Client: The target is a DUF933 domain-containing protein from Hamiltosporidium: MVRMGCGVLDLITYFTVGKDEVRSWKIRNKTLLPQAGGVIHTDFEKYFVAAEVFNYKDLHELGSEVEVRKKGKCYTKGKMYVVEDGDIIHFKFNAPKGGGGGKK

The starting nanobody, numbered sequentially like the target, is: QVQLQESGGGLVQPGGSLRLSCAASGSITSIYDMGWYRQAPGKQREPVAISLDGGMGFYAEPVKGRFTISRDNAQNKVYLQMNSLKPEDTAVYYCWLKSKGAPSRSWGQGTQVTVSS

Structure prediction before any mutation:
Amino acid sequence: MVRMGCGVLDLITYFTVGKDEVRSWKIRNKTLLPQAGGVIHTDFEKYFVAAEVFNYKDLHELGSEVEVRKKGKCYTKGKMYVVEDGDIIHFKFNAPKGGGGGKK
Amino acid sequence: QVQLQESGGGLVQPGGSLRLSCAASGSITSIYDMGWYRQAPGKQREPVAISLDGGMGFYAEPVKGRFTISRDNAQNKVYLQMNSLKPEDTAVYYCWLKSKGAPSRSWGQGTQVTVSS
Repeated sequence: MVRMGCGVLDLITYFTVGKDEVRSWKIRNKTLLPQAGGVIHTDFEKYFVAAEVFNYKDLHELGSEVEVRKKGKCYTKGKMYVVEDGDIIHFKFNAPKGGGGGKK
Repeated sequence: QVQLQESGGGLVQPGGSLRLSCAASGSITSIYDMGWYRQAPGKQREPVAISLDGGMGFYAEPVKGRFTISRDNAQNKVYLQMNSLKPEDTAVYYCWLKSKGAPSRSWGQGTQVTVSS
């Protein structure tokens, strides 16, 4: 079987983690965070604020998300971040805008 | 084609809890997402929580850790458990359903939630 267009299908995988399941999502290489969230649901792109991102390799090495956070390997990323293969992403959407000016 | 009916709203004191329900009926496809929006007085309608087909839930930042979305696929219902309620949660809460492939969401009539002492 010949696979036409394999070079055009430059896809990577990122993950979202829920209480009882992990889901994978396929996106094109060089996709920005808001657009990556839009693959899950259009509200994630429309109301995007930021995301917490860590990578599967760090999770595997350190054993848990708690350990990944303790070792400083979980990063807050904004709208210009290009998603990388193996990223585990916690999208933040619809954060209060008025409070942002006051800084916490 | 799809009819949505919310229930469970009411008046509650700050720090209290409510559980909203939404029942879907009509021509419902086998793959659909459900969720909640809310509209506070003088504000635009905003997302609260999303339950994807298969049950994975996502939450807007103002409600993370306090609200939990769940669904009962056998009855085509979605629930929103709202804990640690604050006055800023006061709004009309709207249930929605989006069938895979549909051009737009179906919406319920809304249920009032009022958090006041």

Consultant: Every structure and binding effect here is computed, and none is measured.

Client: What do I50F, G55P and F58I do in the nanobody's CDR2?

Consultant: Predicted affinity is much lower, with no reliable bound structure. Originally, I50 rests against target H41 and F44, F58 against T16, I40 and F44, and G55 just grazes R23. Reshaping two hydrophobic contacts while stiffening the loop may spoil the fit, but the mutations cannot be separated.

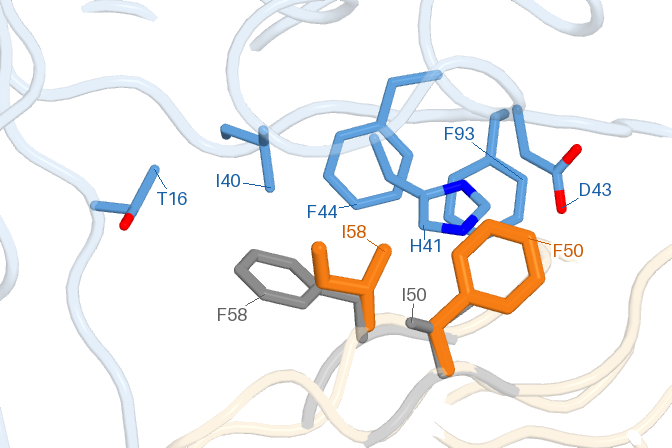
I50F and F58I are overlaid on the starting pose near target I40, H41 and F44, with old side chains gray, new ones orange and target residues blue. In every panel, a dashed line is a polar contact in that particular model; the text follows the consensus of the predictions, so the two can differ.

Client: What about G54Y, M56T and R105Y?

Consultant: The predicted affinity is far lower, and the placement is uncertain. In the incumbent, our best design so far, G54 skims target E21 and R23, M56 lies along T16, E21, V22 and R23, and CDR3's R105 forms a salt bridge with D43. Threonine lacks methionine's reach and tyrosine lacks arginine's charge; either could matter.

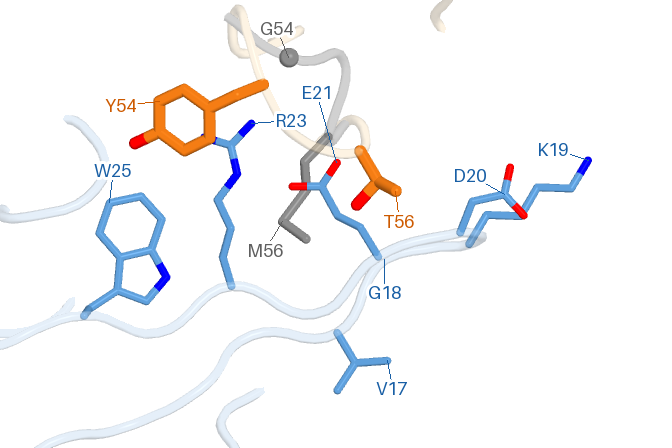
M56T and G54Y are overlaid on the starting pose near target K19, D20, E21 and R23.

Client: And F58W alone?

Consultant: It gives much lower predicted affinity and no dependable pose. Tryptophan keeps the aromatic character of F58, but its larger ring may not settle against target T16, I40 and F44 with the surrounding loop as it stands.

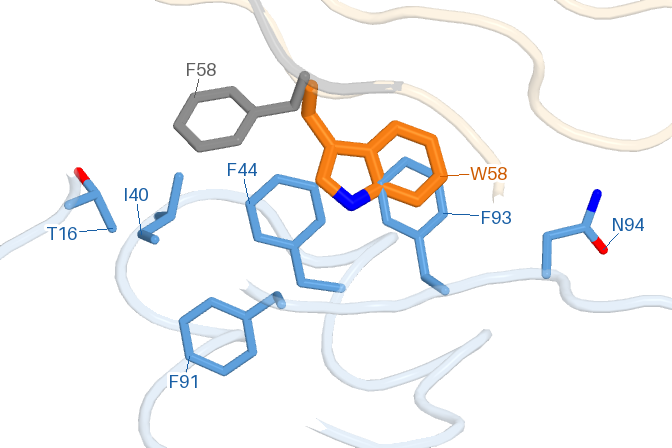
F58W is overlaid on the starting pose near target T16, I40 and F44.

Client: How does L52M fare?

Consultant: Predicted affinity is sharply lower, and the model cannot settle on a complex. The incumbent's L52, in CDR2, nestles against target R23, W25 and I40. Methionine is also hydrophobic, but unbranched and more flexible, so it may fill that space less firmly in this setting.

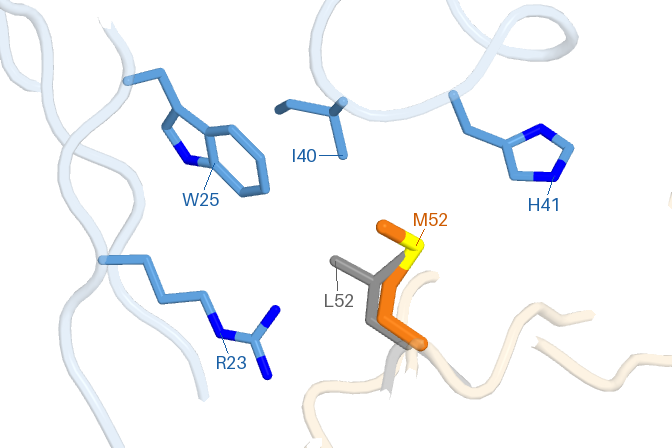
L52M is shown near target R23, W25 and I40.

Client: What if Y32R accompanies L52M?

Consultant: Predicted affinity is lower than the incumbent's, though the drop is smaller. Neither tyrosine nor arginine at CDR1 position 32 holds a steady contact. M52 only brushes target I40, giving up leucine's contacts with R23 and W25. Binder F58 loses target T16, while binder E46 gains target A95. The lost packing may explain the decline, but the contacts don't show why R32 softens it.

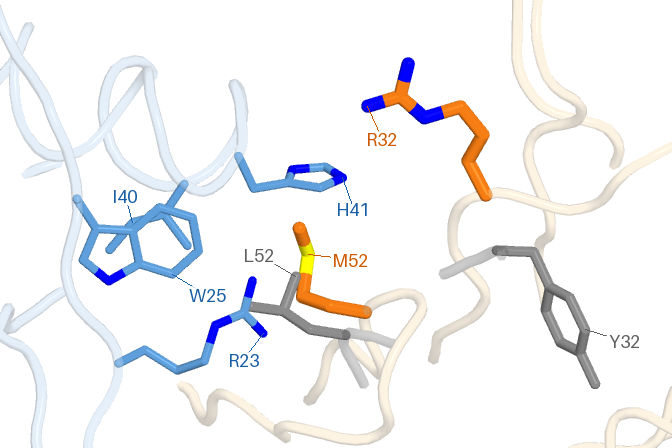
L52M and Y32R are shown with target R23, W25, I40 and H41.

Client: What happens with G55W and F58L?

Consultant: This variant has far lower predicted affinity and no trustworthy pose. It puts a bulky ring on the loop beside target R23 and removes the ring facing T16, I40 and F44. Crowding or lost packing could be responsible.

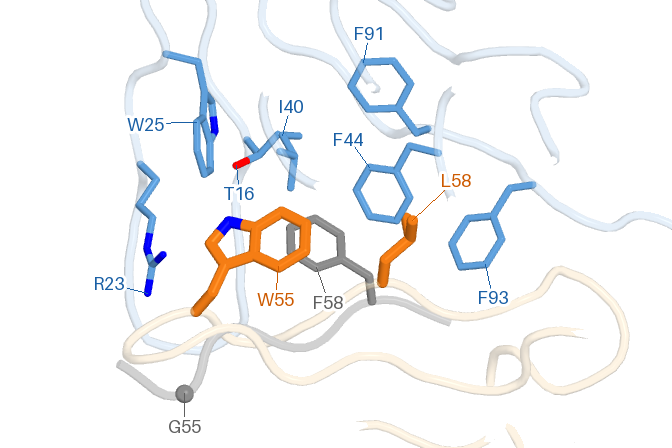
G55W and F58L are overlaid on the starting pose near target R23, I40 and F44.

Client: And I50V, L52T and D53N?

Consultant: Predicted affinity is much lower, with the binding mode unresolved. Valine offers less surface to target H41 and F44, and threonine brings a hydroxyl toward hydrophobic W25 and I40. Binder D53 hydrogen-bonds to target R23 through backbone, which asparagine could preserve, but the complementary charge disappears.

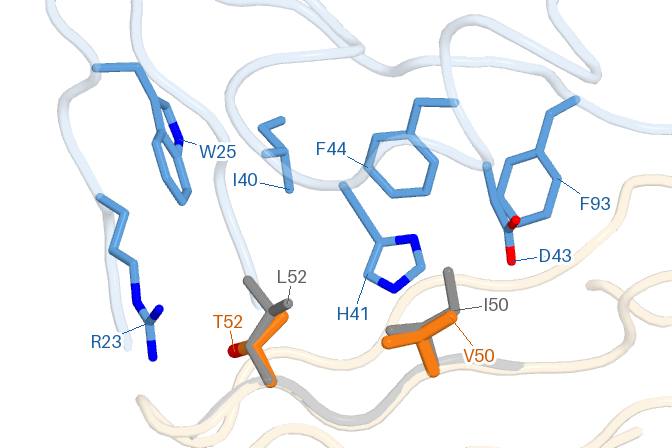
I50V and L52T are overlaid on the starting pose near target W25, I40, H41 and F44.

Client: How about I50T, G54A and R105K?

Consultant: The model gives far lower affinity and no firm placement. Threonine makes the contact with target F44 more polar, and alanine restricts the backbone near E21. Lysine keeps the charge facing D43 but has fewer ways to hydrogen-bond than arginine. No single cause is isolated.

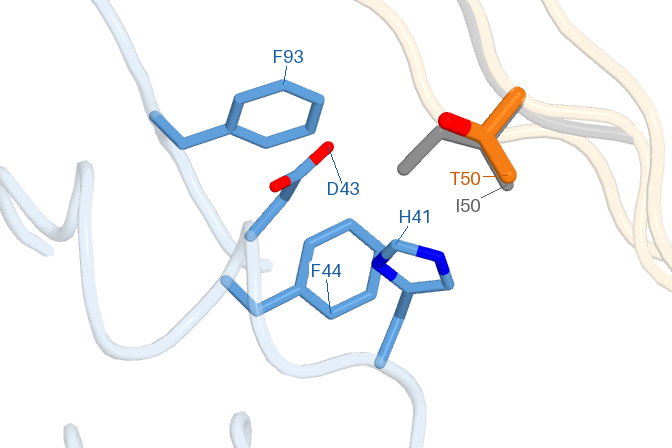
I50T is overlaid on the starting pose near target H41, D43 and F44.

Client: What comes of M56R, Y59F and R105T?

Consultant: Predicted affinity is considerably lower, without a credible complex. R56 could repel target R23, and T105 cannot form the salt bridge to D43. Y59, in CDR2, has only a glancing contact with target F93, so the effect of removing its hydroxyl is unclear.

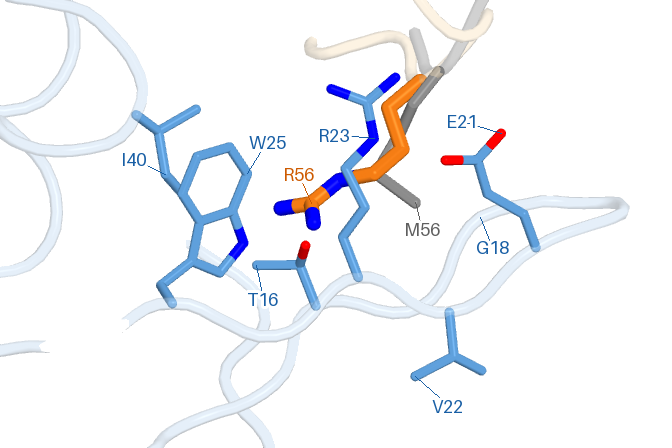
M56R is overlaid on the starting pose near target T16, E21, V22 and R23.

Client: And F58Y with Y59N?

Consultant: Predicted affinity is about unchanged, so the incumbent stays. Y58 keeps target F44 and trades T16 and I40 for F93, which N59 still only grazes. Binder P47 gains target A95, I50 gains F93, and L52 exchanges R23 and W25 for H41. Binder K64 loses its hydrogen bond to the target's F91 backbone. Gains and losses appear to cancel.

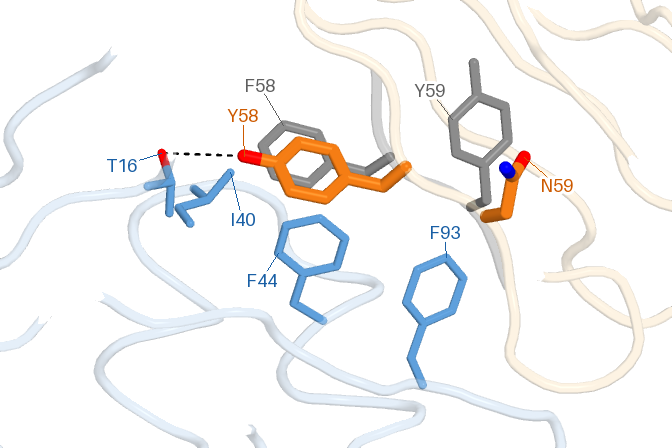
F58Y and Y59N are shown near target T16, I40, F44 and F93.

Client: What do G54A, Y59R and R105I give?

Consultant: They give much lower predicted affinity and an indeterminate pose. Isoleucine cannot pair with target D43 as R105 does. The variant also constrains the glycine near target E21 and adds charge near F93, so the cause is ambiguous.

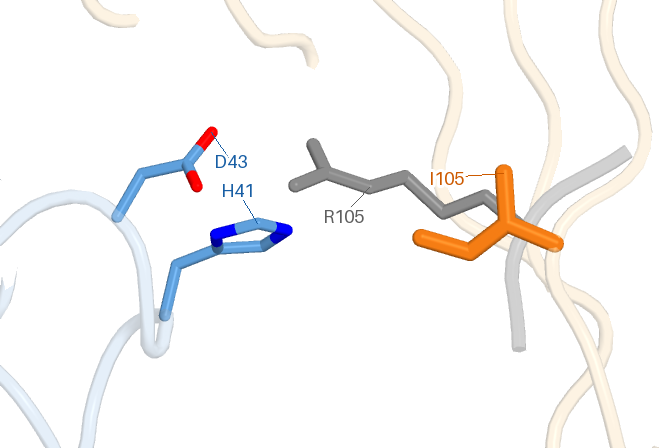
R105I is overlaid on the starting pose near target H41 and D43.

Client: And G54N, Y59N and R105K?

Consultant: Far lower affinity is predicted, with no convincing arrangement. N59 is tolerated alongside Y58, so suspicion leans toward the added side chain near target E21 or the altered partner for D43. However, every G54 mutation so far comes with an R105 mutation, which confounds them.

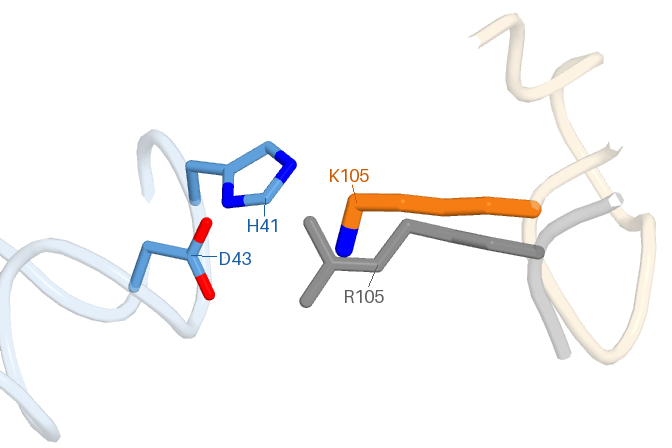
R105K is shown near target H41 and D43.

Client: What does D33G do in CDR1?

Consultant: Predicted affinity is much lower, and no pose is well supported. Binder D33 makes only marginal contact with target H41, so the contacts don't explain this. Glycine might loosen the local backbone.

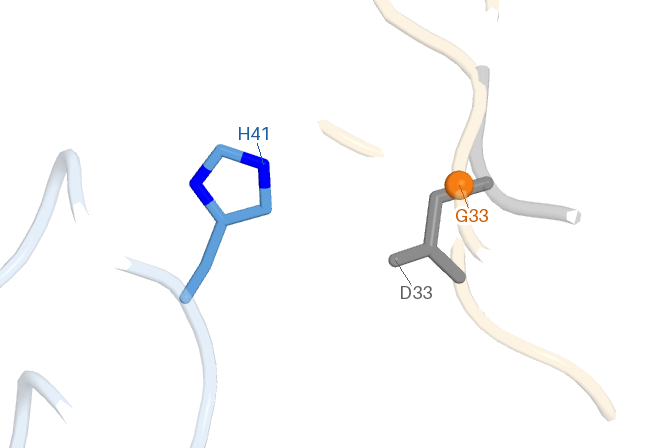
D33G is overlaid on the starting pose near target H41.

Client: How do G57A and Y59P fare?

Consultant: Predicted affinity is higher, and both mutations carry forward in a new incumbent. Position 57 has no steady contact before or after, and P59 only skims target F93, as tyrosine does. Yet binder I50 and F58 now both press against F93, while K64 loses its bond to the target's F91 backbone. Alanine and proline restrict backbone motion, so together they may hold CDR2 in a better shape for packing.

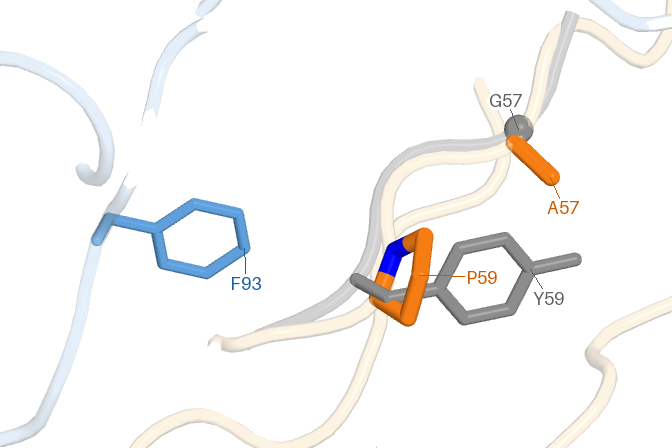
Y59P and G57A are shown near target F93.

Client: On that incumbent, what about Y32R, L52M and W96N?

Consultant: The predicted affinity is higher, and all three carry forward. R32 hydrogen-bonds to the target's I40 backbone, where tyrosine has no steady contact. M52 keeps I40 and trades R23 and W25 for H41. In CDR3, N96 gives up tryptophan's packing against H41, which binder D33 now contacts. Binder D53 gains a salt bridge with target R23, and E46 hydrogen-bonds to N94, while I50 loses F93 and R105 loses its salt bridge with D43.

Y32R with L52M lowers predicted affinity on the starting design, so context matters. Removing W96 may make room around target H41, but the reshaped CDR2 could also be responsible.

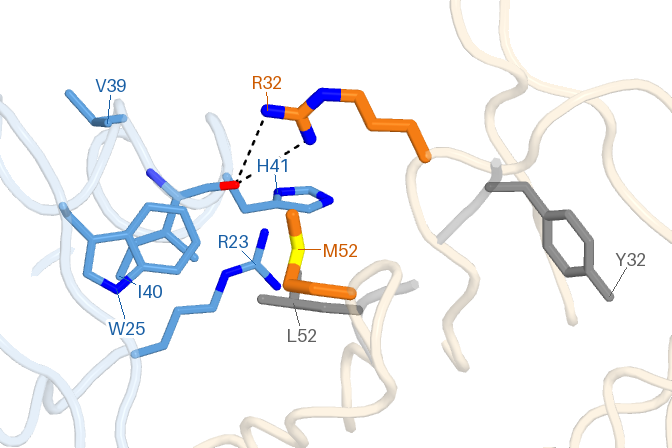
L52M and Y32R are shown near target W25, V39, I40 and H41.

Client: And P59I?

Consultant: Predicted affinity is far lower, with no reliable docking, so proline stays. P59 hardly meets target F93, which suggests that its value in this background lies in shaping the backbone.

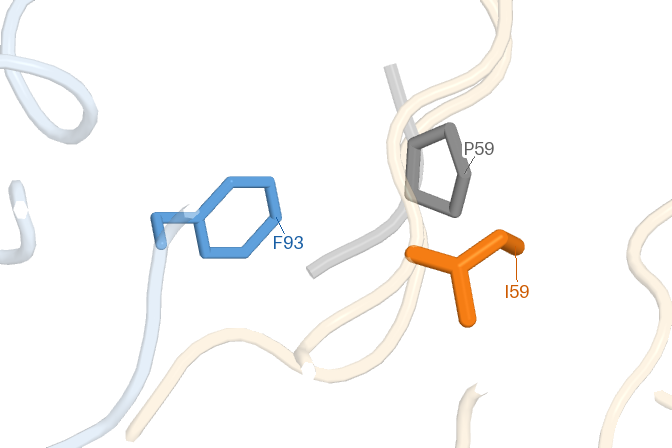
P59I is shown near target F93.

Client: What does F58W do on this incumbent?

Consultant: It gives higher predicted affinity and is kept. W58 contacts the same target residues as phenylalanine: T16, I40, F44 and F93. Binder R32 adds a hydrogen bond to the target's V39 backbone, I50 regains F93 and M52 reaches W25, while D33 loses H41. The larger ring may fill the hydrophobic patch more fully. Since this mutation sharply lowers predicted affinity in the starting design, the intervening changes probably let it fit.

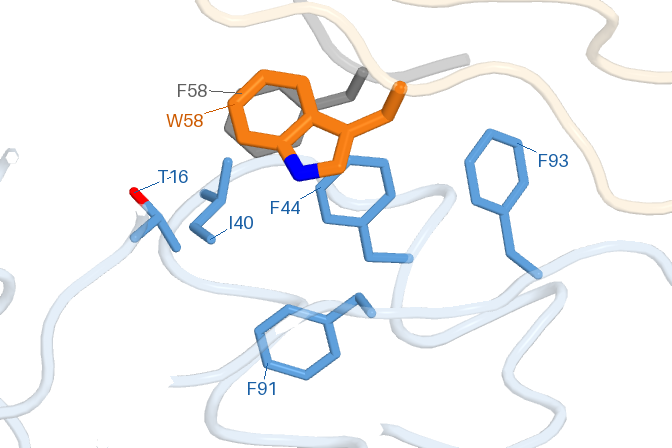
F58W is shown near target T16, I40, F44 and F93.

Client: Which design is best overall?

Consultant: This one, carrying Y32R, L52M, G57A, F58W, Y59P and W96N, has much higher predicted affinity than the start and a confidently modelled interface: QVQLQESGGGLVQPGGSLRLSCAASGSITSIRDMGWYRQAPGKQREPVAISMDGGMAWPAEPVKGRFTISRDNAQNKVYLQMNSLKPEDTAVYYCNLKSKGAPSRSWGQGTQVTVSS

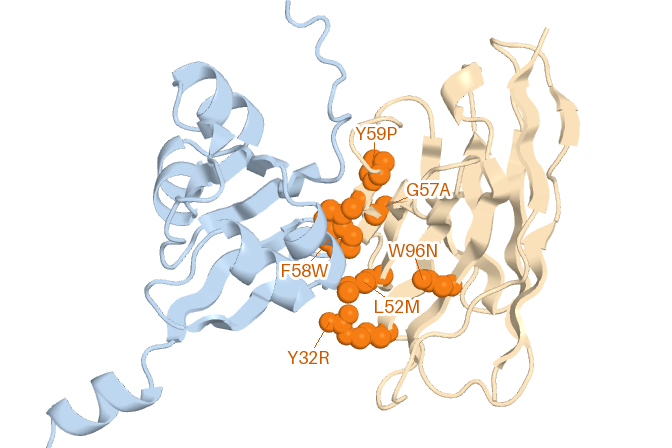
The whole final complex shows the target in pale blue and the binder in pale orange, with side chains that differ from the start as orange spheres.

Client: What does this target want from a binder?

Consultant: The predictions favor hydrophobic coverage of target T16, W25, I40, F44 and F93, supplied by binder I50, M52 and an aromatic residue at 58. Tryptophan there and methionine at 52 are favored only with the accompanying mutations, which include A57 and P59. Binder M56 extends a long, uncharged side chain along target T16 to G18 and E21 to R23, while G54 and G55 make backbone hydrogen bonds with K19, D20 and E21.

Around that core, the models favor polar partners. Binder R32 bonds to the backbone of target V39 and I40, D53 pairs with R23 despite nearby E21, and R105 now bonds to H41. In the framework, Y37 bonds to target D43, E46 to N94 and E61 to the F93 backbone, while P47 rests against Y47, F93 and N94.

The predictions argue against glycine at binder position 33 and isoleucine in place of P59. They also disfavor variants that replace I50, G54, G55, M56 or R105, or remove the ring at 58, although those mutations appear only in combinations. Above all, they favor judging each side chain together with the loops around it.